How do you get a small protein to hold on to a surface that is so comfortable in water? The site in question is lined with glutamates, lysines and an arginine, with a few aromatic rings and threonines among them. Any charge that a binder covers gives up some of its water and needs something in return, and the nonpolar surface on offer is scattered between those charges.

Our target is a YCII-related domain-containing protein from the Terrabacteria group, possibly just one domain of it, and our binder is a minibinder of 71 residues. The structures and binding effects we discuss all come from computation, and none is an experimental measurement.

Here is the target sequence: MEYLYRLTLIKRLLKEENWTKADEKIVTDHFHHLKSWTEEGKVVMAGRTTNEDASQFGIVIFYATNAQEAEHMMNEDPAIKKGIMKGELFPFKIALQG

And here is the starting binder: SVNTEGMSVAELKAYAAREVEAAVAELLGSPHGEKALEILRDFRKLISDPAVDRQQARRLRRRVMRELRAQ

Computed backbone of the complex, before any changes:
């Protein structure tokens, strides 16, 4: 079944001067984690908006067997697990794909 | 000053590398030379990761330049 989780930065990281080296490593780990899941066929696509204001967000569209597994998978994301982004999970339907 | 707004990710990474390297070169003849080389080595490792996008590259550039200017 298809799911989506939406990612938003925590308030501290809305200001560029507040980013630490550890924060940057977590984002890099998040990218490589999602890249791995994409290569395994678990993630359909991952992306983020390119606007630079506080309304910026990312999305991950992925497969899970049920909502409980989907929530577990979302919480394994390094950005969520280490607390630099908040995640919100939705059941989802891929209606069209190019 | 150089406007980076129109640069691709690759162009921004290359620009940041030239800027950081020039700043490090100015420090090599000073007591801060060893620290500057550490900063450059760390920068090169981080900026080369394909995970680094425009926003990360911009933040990395700003942080590294601030560290070098503080030397």
């Amino acid at each position: 079944m298809e799911y989506l989780y939406r990612l938003t930065l925590i308030k501290r990281l809305l200001k560029e001067e507040n980013w630490t080296k550890a924060d940057e490593k977590i984002v890099t780990d998040h990218f490589h984690h999602l890249k791995s899941w994409t290569e395994e066929g678990k993630v359909v696509m991952a992306g983020r908006t390119t606007n630079e204001d506080a309304s910026q967000f990312g999305i991950v569209i992925f497969y899970a067997t049920n909502a409980q597994e989907a929530e577990h998978m979302m919480n394994e994301d390094p950005a969520i697990k280490k607390g630099i982004m908040k995640g919100e999970l939705f059941p989802f339907k891929i209606a069209l794909q190019g | 000053s150089v406007n980076t707004e129109g640069m691709s990710v690759a162009e921004l990474k290359a620009y940041a590398a030239r800027e950081v390297e020039a700043a490090v070169a100015e420090l090599l003849g000073s007591p801060h030379g060893e620290k500057a080389l550490e900063i450059l080595r760390d920068f090169r490792k981080l900026i080369s990761d394909p995970a680094v996008d425009r926003q990360q590259a911009r933040r990395l550039r700003r942080r590294v330049m601030r560290e070098l200017r503080a030397q």

At the outset, the binder presents its second helix, its third helix and the loop between them. From the second helix, Asp42 forms a salt bridge with target Lys21. In the loop, Asp49 hydrogen bonds to target His32, Ala51 rests against target Thr28, Phe31 and His32, and Asp53 pairs with target Arg48. The third helix brings Gln55 to that same Arg48, Gln56 to target Glu24, and a run of arginines, at 58, 59, 62 and 63, to target Glu16, Trp19, Lys21, Glu24 and Glu52. Each mutation is made in the binder and judged against the current lead, which for now is this starting design.

We begin with T4L, and computed binding stays about the same. Position 4 sits in a loop near the binder's N-terminus, where neither threonine nor leucine makes steady contact with the target. The added nonpolar surface apparently has nothing to meet, and we keep Thr4.

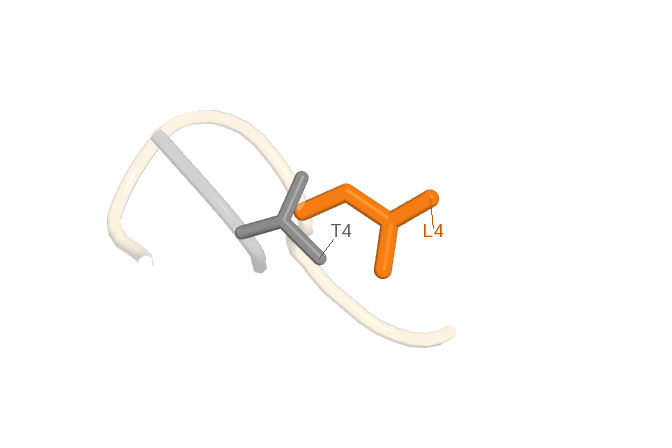
The T4L mutation, with no target residue near enough to draw; in the close-ups, the old side chain is gray, the new one orange and target residues blue. Dashes in these pictures mark polar contacts in a single prediction; a bond that most other predictions lack is treated as absent in the text.

With Q56A, computed binding goes up. Gln56, on the third helix, hydrogen bonds to target Glu24, whereas alanine only grazes it. Elsewhere, binder Pro50 settles against target Phe31, while the Asp42 salt bridge and the contact between Ala51 and target His32 drop out. How could giving up a hydrogen bond help? A flexible, exposed amide may gain little by trading water for a partner, and alanine suits a helix well, though both explanations are inferences. This design becomes the current lead.

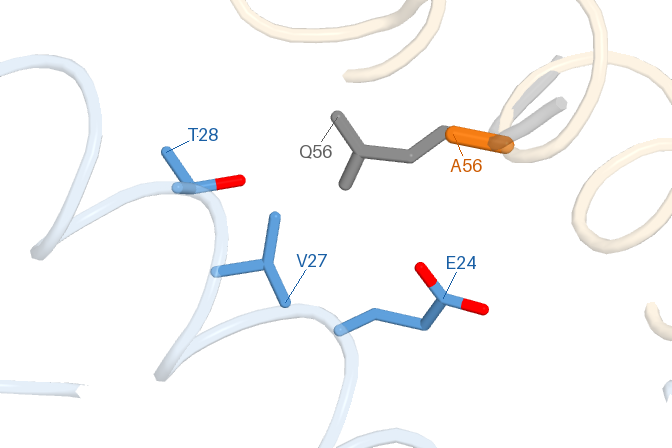
Q56A, shown with target Glu24, Val27 and Thr28.

Next comes L60I, which sends computed binding up by a large margin. Leu60, also on the third helix, has no steady target contact, but isoleucine packs against target Glu24. The two side chains have the same atoms, with isoleucine branching closer to the backbone, so this looks like a matter of shape. Remember that glutamate has methylene groups behind its charge, and a hydrocarbon can lean on those. The wider interface adjusts too: binder Leu46 now meets Glu24, Asp49 meets target Thr28, and Asp42 recovers its salt bridge with Lys21, although Pro50 leaves Phe31. The current lead now carries Q56A+L60I.

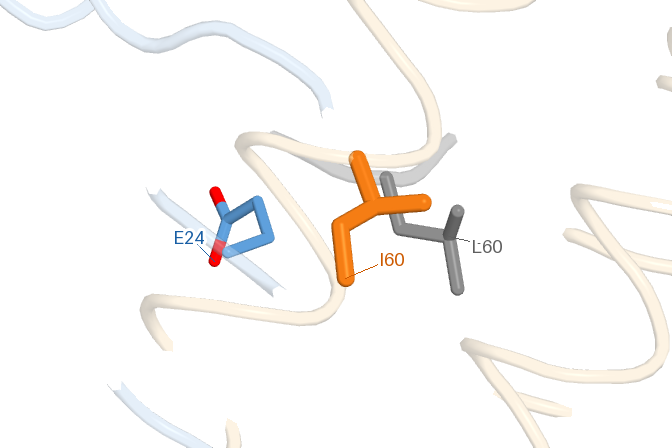
L60I, shown with target Glu24.

Now take D53E. Computed binding goes down sharply. In the current lead, Asp53 reaches from the loop to form a salt bridge with target Arg48; with glutamate there, the binder can no longer be placed with confidence. The charge is unchanged, so the likely trouble is the extra methylene, which may misplace the carboxylate or disturb the loop. Asp53 stays.

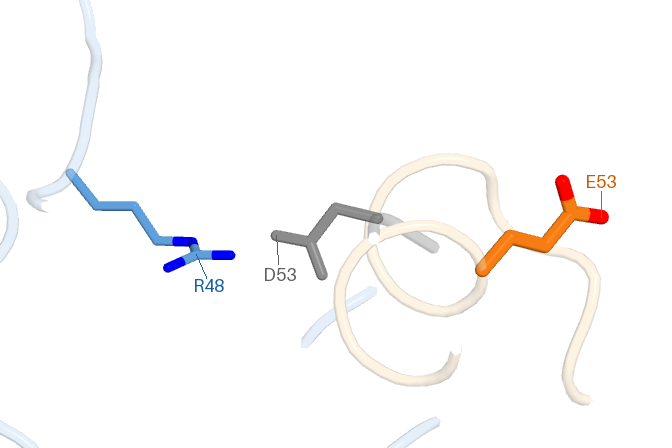
D53E laid onto the pose of the earlier design, with target Arg48.

For R58I, computed binding is essentially level. Arg58, on the third helix, forms a salt bridge with target Glu52, and isoleucine gives that up for a glancing touch on target Glu16. Perhaps this ion pair is exposed enough that water substitutes for it at little cost. The current lead keeps its arginine.

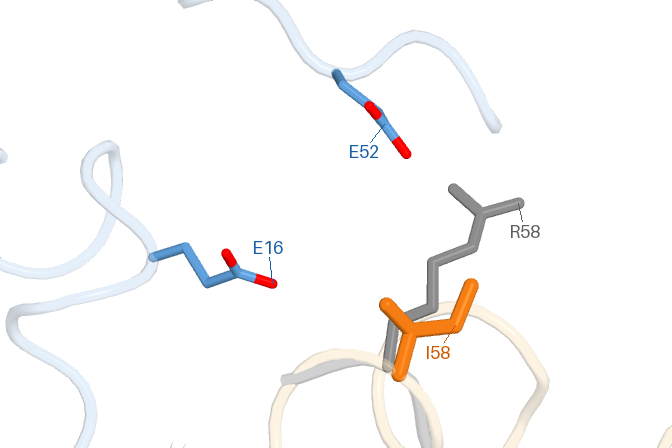
R58I, shown with target Glu16 and Glu52.

Back in the loop, we make A51G, and computed binding goes up. Ala51 lies against target Thr28 and Phe31, while glycine hardly reaches Phe31. But look at its neighbor: binder Pro50 now packs on both Phe31 and His32 of the target. Removing the methyl group, or freeing the backbone, plausibly lets the proline ring settle against those aromatic side chains. We carry this forward, making the current lead Q56A+L60I+A51G.

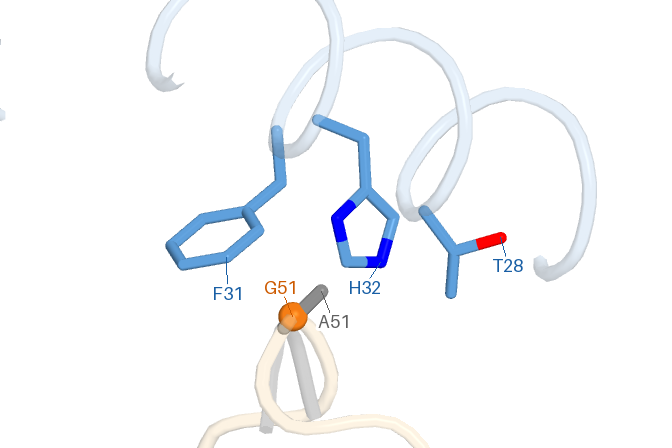
A51G, shown with target Thr28, Phe31 and His32.

What happens with R59H? Computed binding goes down a long way. Arg59, on the third helix, does two jobs, packing against target Glu16 and Trp19 while forming a salt bridge with target Glu24. The histidine design has no dependable pose. Histidine is shorter and mostly uncharged at neutral pH, so it probably cannot do both jobs, and we set it aside.

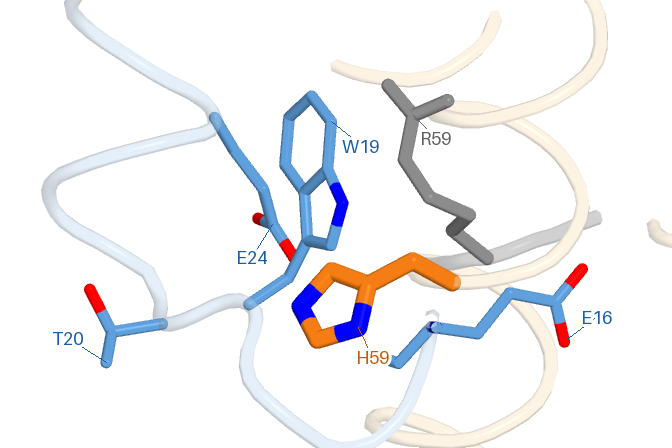
R59H, shown with target Glu16, Trp19, Thr20 and Glu24.

At the same position, R59I also takes computed binding far down, and again the binder's placement is uncertain. Isoleucine could in principle offer nonpolar surface to target Trp19, but it has neither arginine's reach nor a charge for Glu24. Together, these substitutions suggest that the position needs length and positive charge. Arg59 remains, and notice how differently the same exchange plays out one residue earlier, at 58.

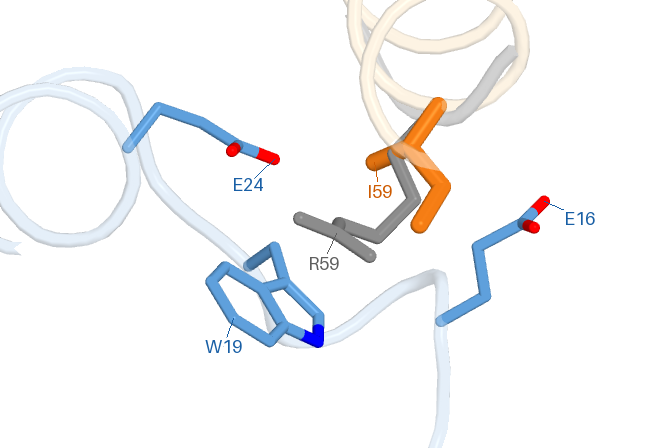
R59I laid onto the pose of the earlier design, with target Glu16, Trp19 and Glu24.

With I60N, we see computed binding go down steeply. Ile60 packs on target Glu24, and the asparagine design yields no reliable arrangement of the two proteins. You might expect an amide to suit a glutamate, but the contact here seems to call for a hydrocarbon of a particular shape, which would also account for isoleucine outdoing leucine. We retain Ile60.

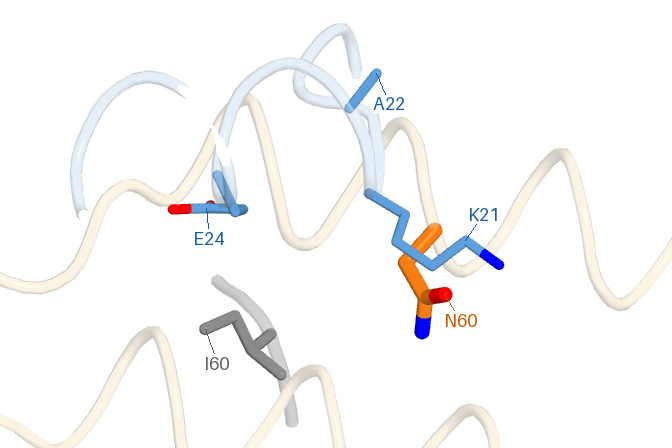
I60N laid onto the pose of the earlier design, with target Lys21, Ala22 and Glu24.

Moving to the second helix, L46G brings computed binding down heavily. Leu46 is another nonpolar neighbor of target Glu24, and without its side chain no convincing pose emerges. Glycine removes the packing surface and may loosen the helix as well; this design cannot separate those effects. The current lead is unchanged.

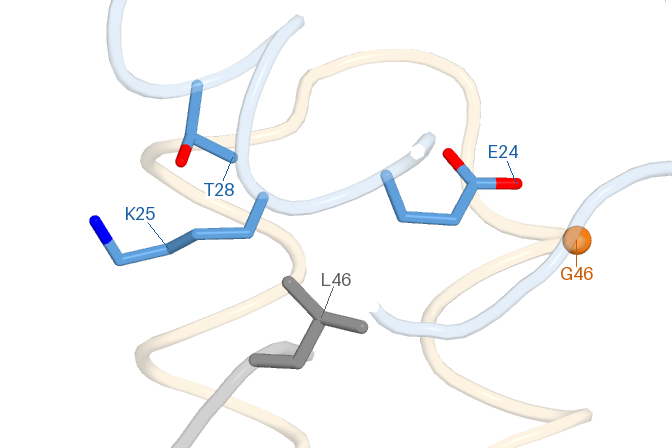
L46G laid onto the pose of the earlier design, with target Glu24, Lys25 and Thr28.

Then there is P50D, for which computed binding goes down dramatically. Pro50 rests on target Phe31 and His32, whereas the aspartate design cannot be positioned with any assurance. A rigid, nonpolar ring has given way to a charged group that prefers water, which probably costs both the aromatic packing and some of the loop's shape. We stay with proline.

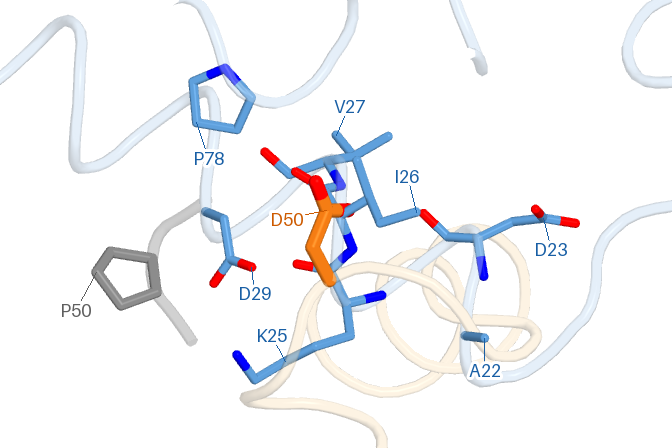
P50D laid onto the pose of the earlier design, with target Ala22, Asp23, Lys25, Ile26, Val27, Asp29 and Pro78.

We return to position 46 with L46Y, and computed binding goes well down, a large loss. Where leucine packs on target Glu24, tyrosine lies against target Lys25, and binder Pro50 loses touch with target His32. The bigger ring does find a partner, but it seems to fit poorly in leucine's place, with consequences that reach the loop. It is not carried forward.

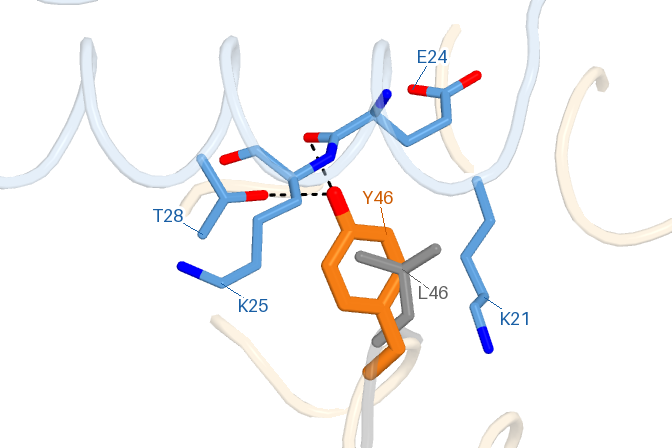
L46Y, shown with target Lys21, Glu24, Lys25 and Thr28.

Under D42R, computed binding goes down markedly. Asp42, on the second helix, both packs against target Lys21 and pairs with its charge. Arginine puts a positive group opposite a positive group, and the resulting design has no trustworthy pose. Repulsion is the natural reading, although the added bulk could contribute. Asp42 is kept.

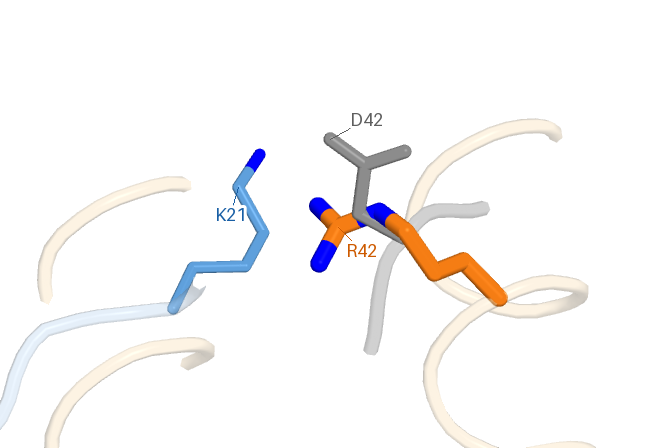
D42R, shown with target Lys21.

Consider L46N, where computed binding again goes down by a wide margin. Asparagine is near leucine in size, yet it only brushes target Glu24 and Thr28, and binder Pro50 comes away from both Phe31 and His32. With glycine, tyrosine and asparagine all faring poorly, the inference is that position 46 wants a medium-sized aliphatic side chain, one that may also help keep the loop seated. Leucine stays.

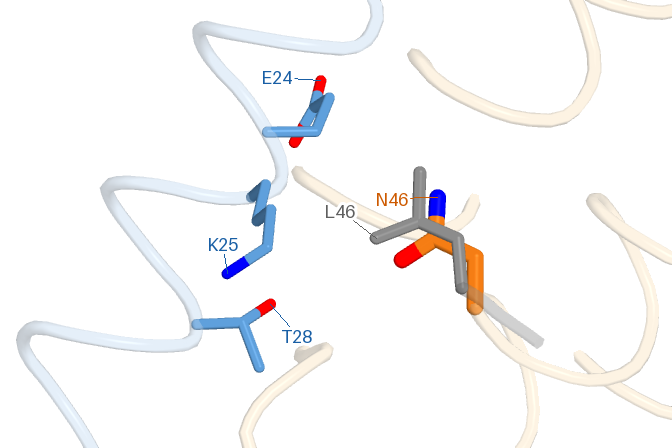
L46N, shown with target Glu24, Lys25 and Thr28.

On the third helix, R63I drives computed binding strongly down. Arg63 packs along target Thr20 and Lys21, while isoleucine shifts to Trp19 and Thr20. New contacts do appear: binder Leu46 meets Lys21, Arg59 packs on Glu24, and Arg66 hydrogen bonds to the backbone of target Glu17. Against that, Pro50 loses both aromatic partners and Arg58 loses a salt bridge that it makes with Glu16 in the current lead. The binder seems to resettle at the loop's expense, though the contacts alone do not explain so large a drop. We hold on to Arg63.

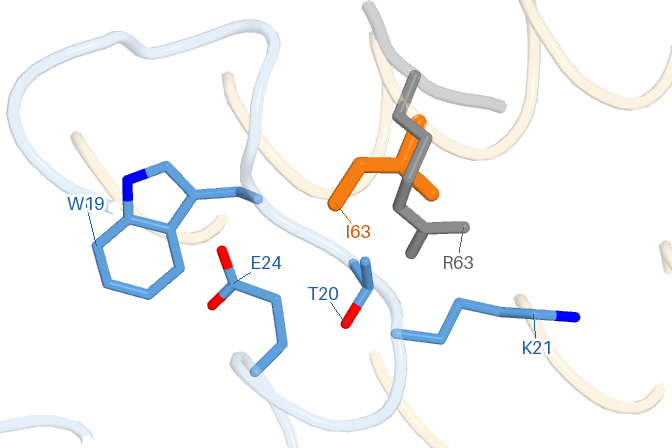
R63I, shown with target Trp19, Thr20, Lys21 and Glu24.

With A56Y, computed binding shows little change. Alanine scarcely touches target Glu24, while tyrosine reaches target Trp19, Val27 and Arg48, and binder Arg63 picks up packing and a salt bridge with Glu24. In exchange, Arg59 loses its salt bridge to Glu24, Arg58 loses its bridge to Glu16, and Gln55 gives up a hydrogen bond to the backbone of target Thr50. The gains and losses appear to cancel. Since a large ring is tolerated here, alanine's advantage over glutamine is unlikely to be simply a matter of size. Ala56 remains in the current lead.

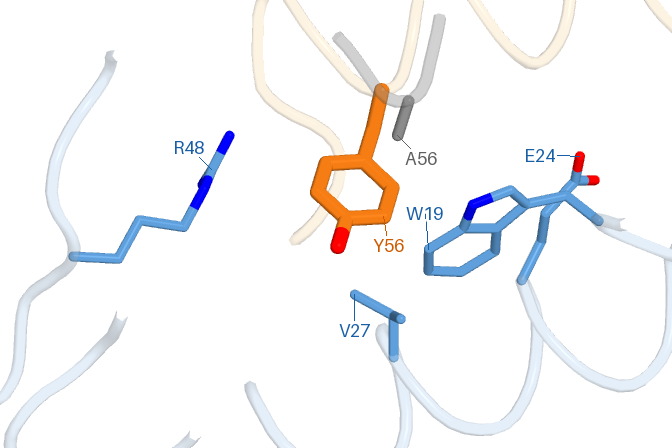
A56Y, shown with target Trp19, Glu24, Val27 and Arg48.

H32N leaves computed binding about where it is. This is the binder's own His32, on its second helix, and should not be confused with the target's histidine of the same number. Neither it nor the asparagine has a steady contact with the target, which fits the lack of effect, and the mutation is left out.

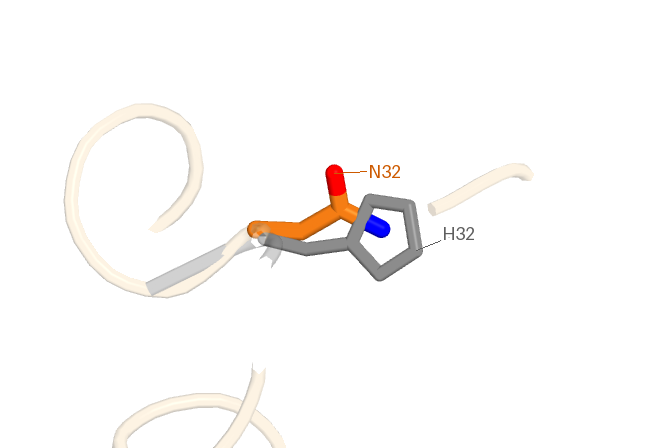
H32N in the binder, with no target residue near enough to draw.

That leaves Q56A+L60I+A51G as the best design overall, with computed binding far above that of the start and a confidently predicted interface.

Its sequence is: SVNTEGMSVAELKAYAAREVEAAVAELLGSPHGEKALEILRDFRKLISDPGVDRQAARRIRRRVMRELRAQ

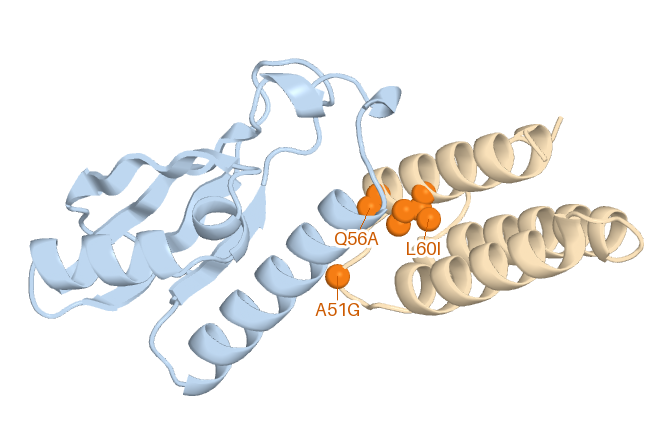
The whole final complex, with the target in pale blue, the binder in pale orange and the side chains that differ from the start as orange spheres.

So what does this target want from a binder? The predictions favor surrounding target Glu24 with aliphatic packing from Leu46 and Ile60, together with a long, positively charged Arg59 that also lies against Trp19. They favor acidic partners for the target's basic residues, Asp42 for Lys21 and the short Asp53 for Arg48, and they favor keeping Arg63 along Thr20 and Lys21. At the target's Phe31 and His32, they prefer the ring of Pro50, with glycine next to it at 51. Binder Asp49, Gln55 and Arg62 add polar contacts, but their importance is untested.

There is more freedom at binder position 56, where alanine and tyrosine do about equally well, at 58, where isoleucine can stand in for arginine, and at 4 and 32, which make no steady contact. What the predictions discourage is a polar side chain at 46 or 60, too much or too little bulk at 46, a shorter, uncharged residue at 59 or 63, a positive charge at 42, a longer acid at 53, and aspartate in place of the proline. Even on this highly charged surface, the modelled binding depends on closely fitted nonpolar contacts as well as well-placed salt bridges.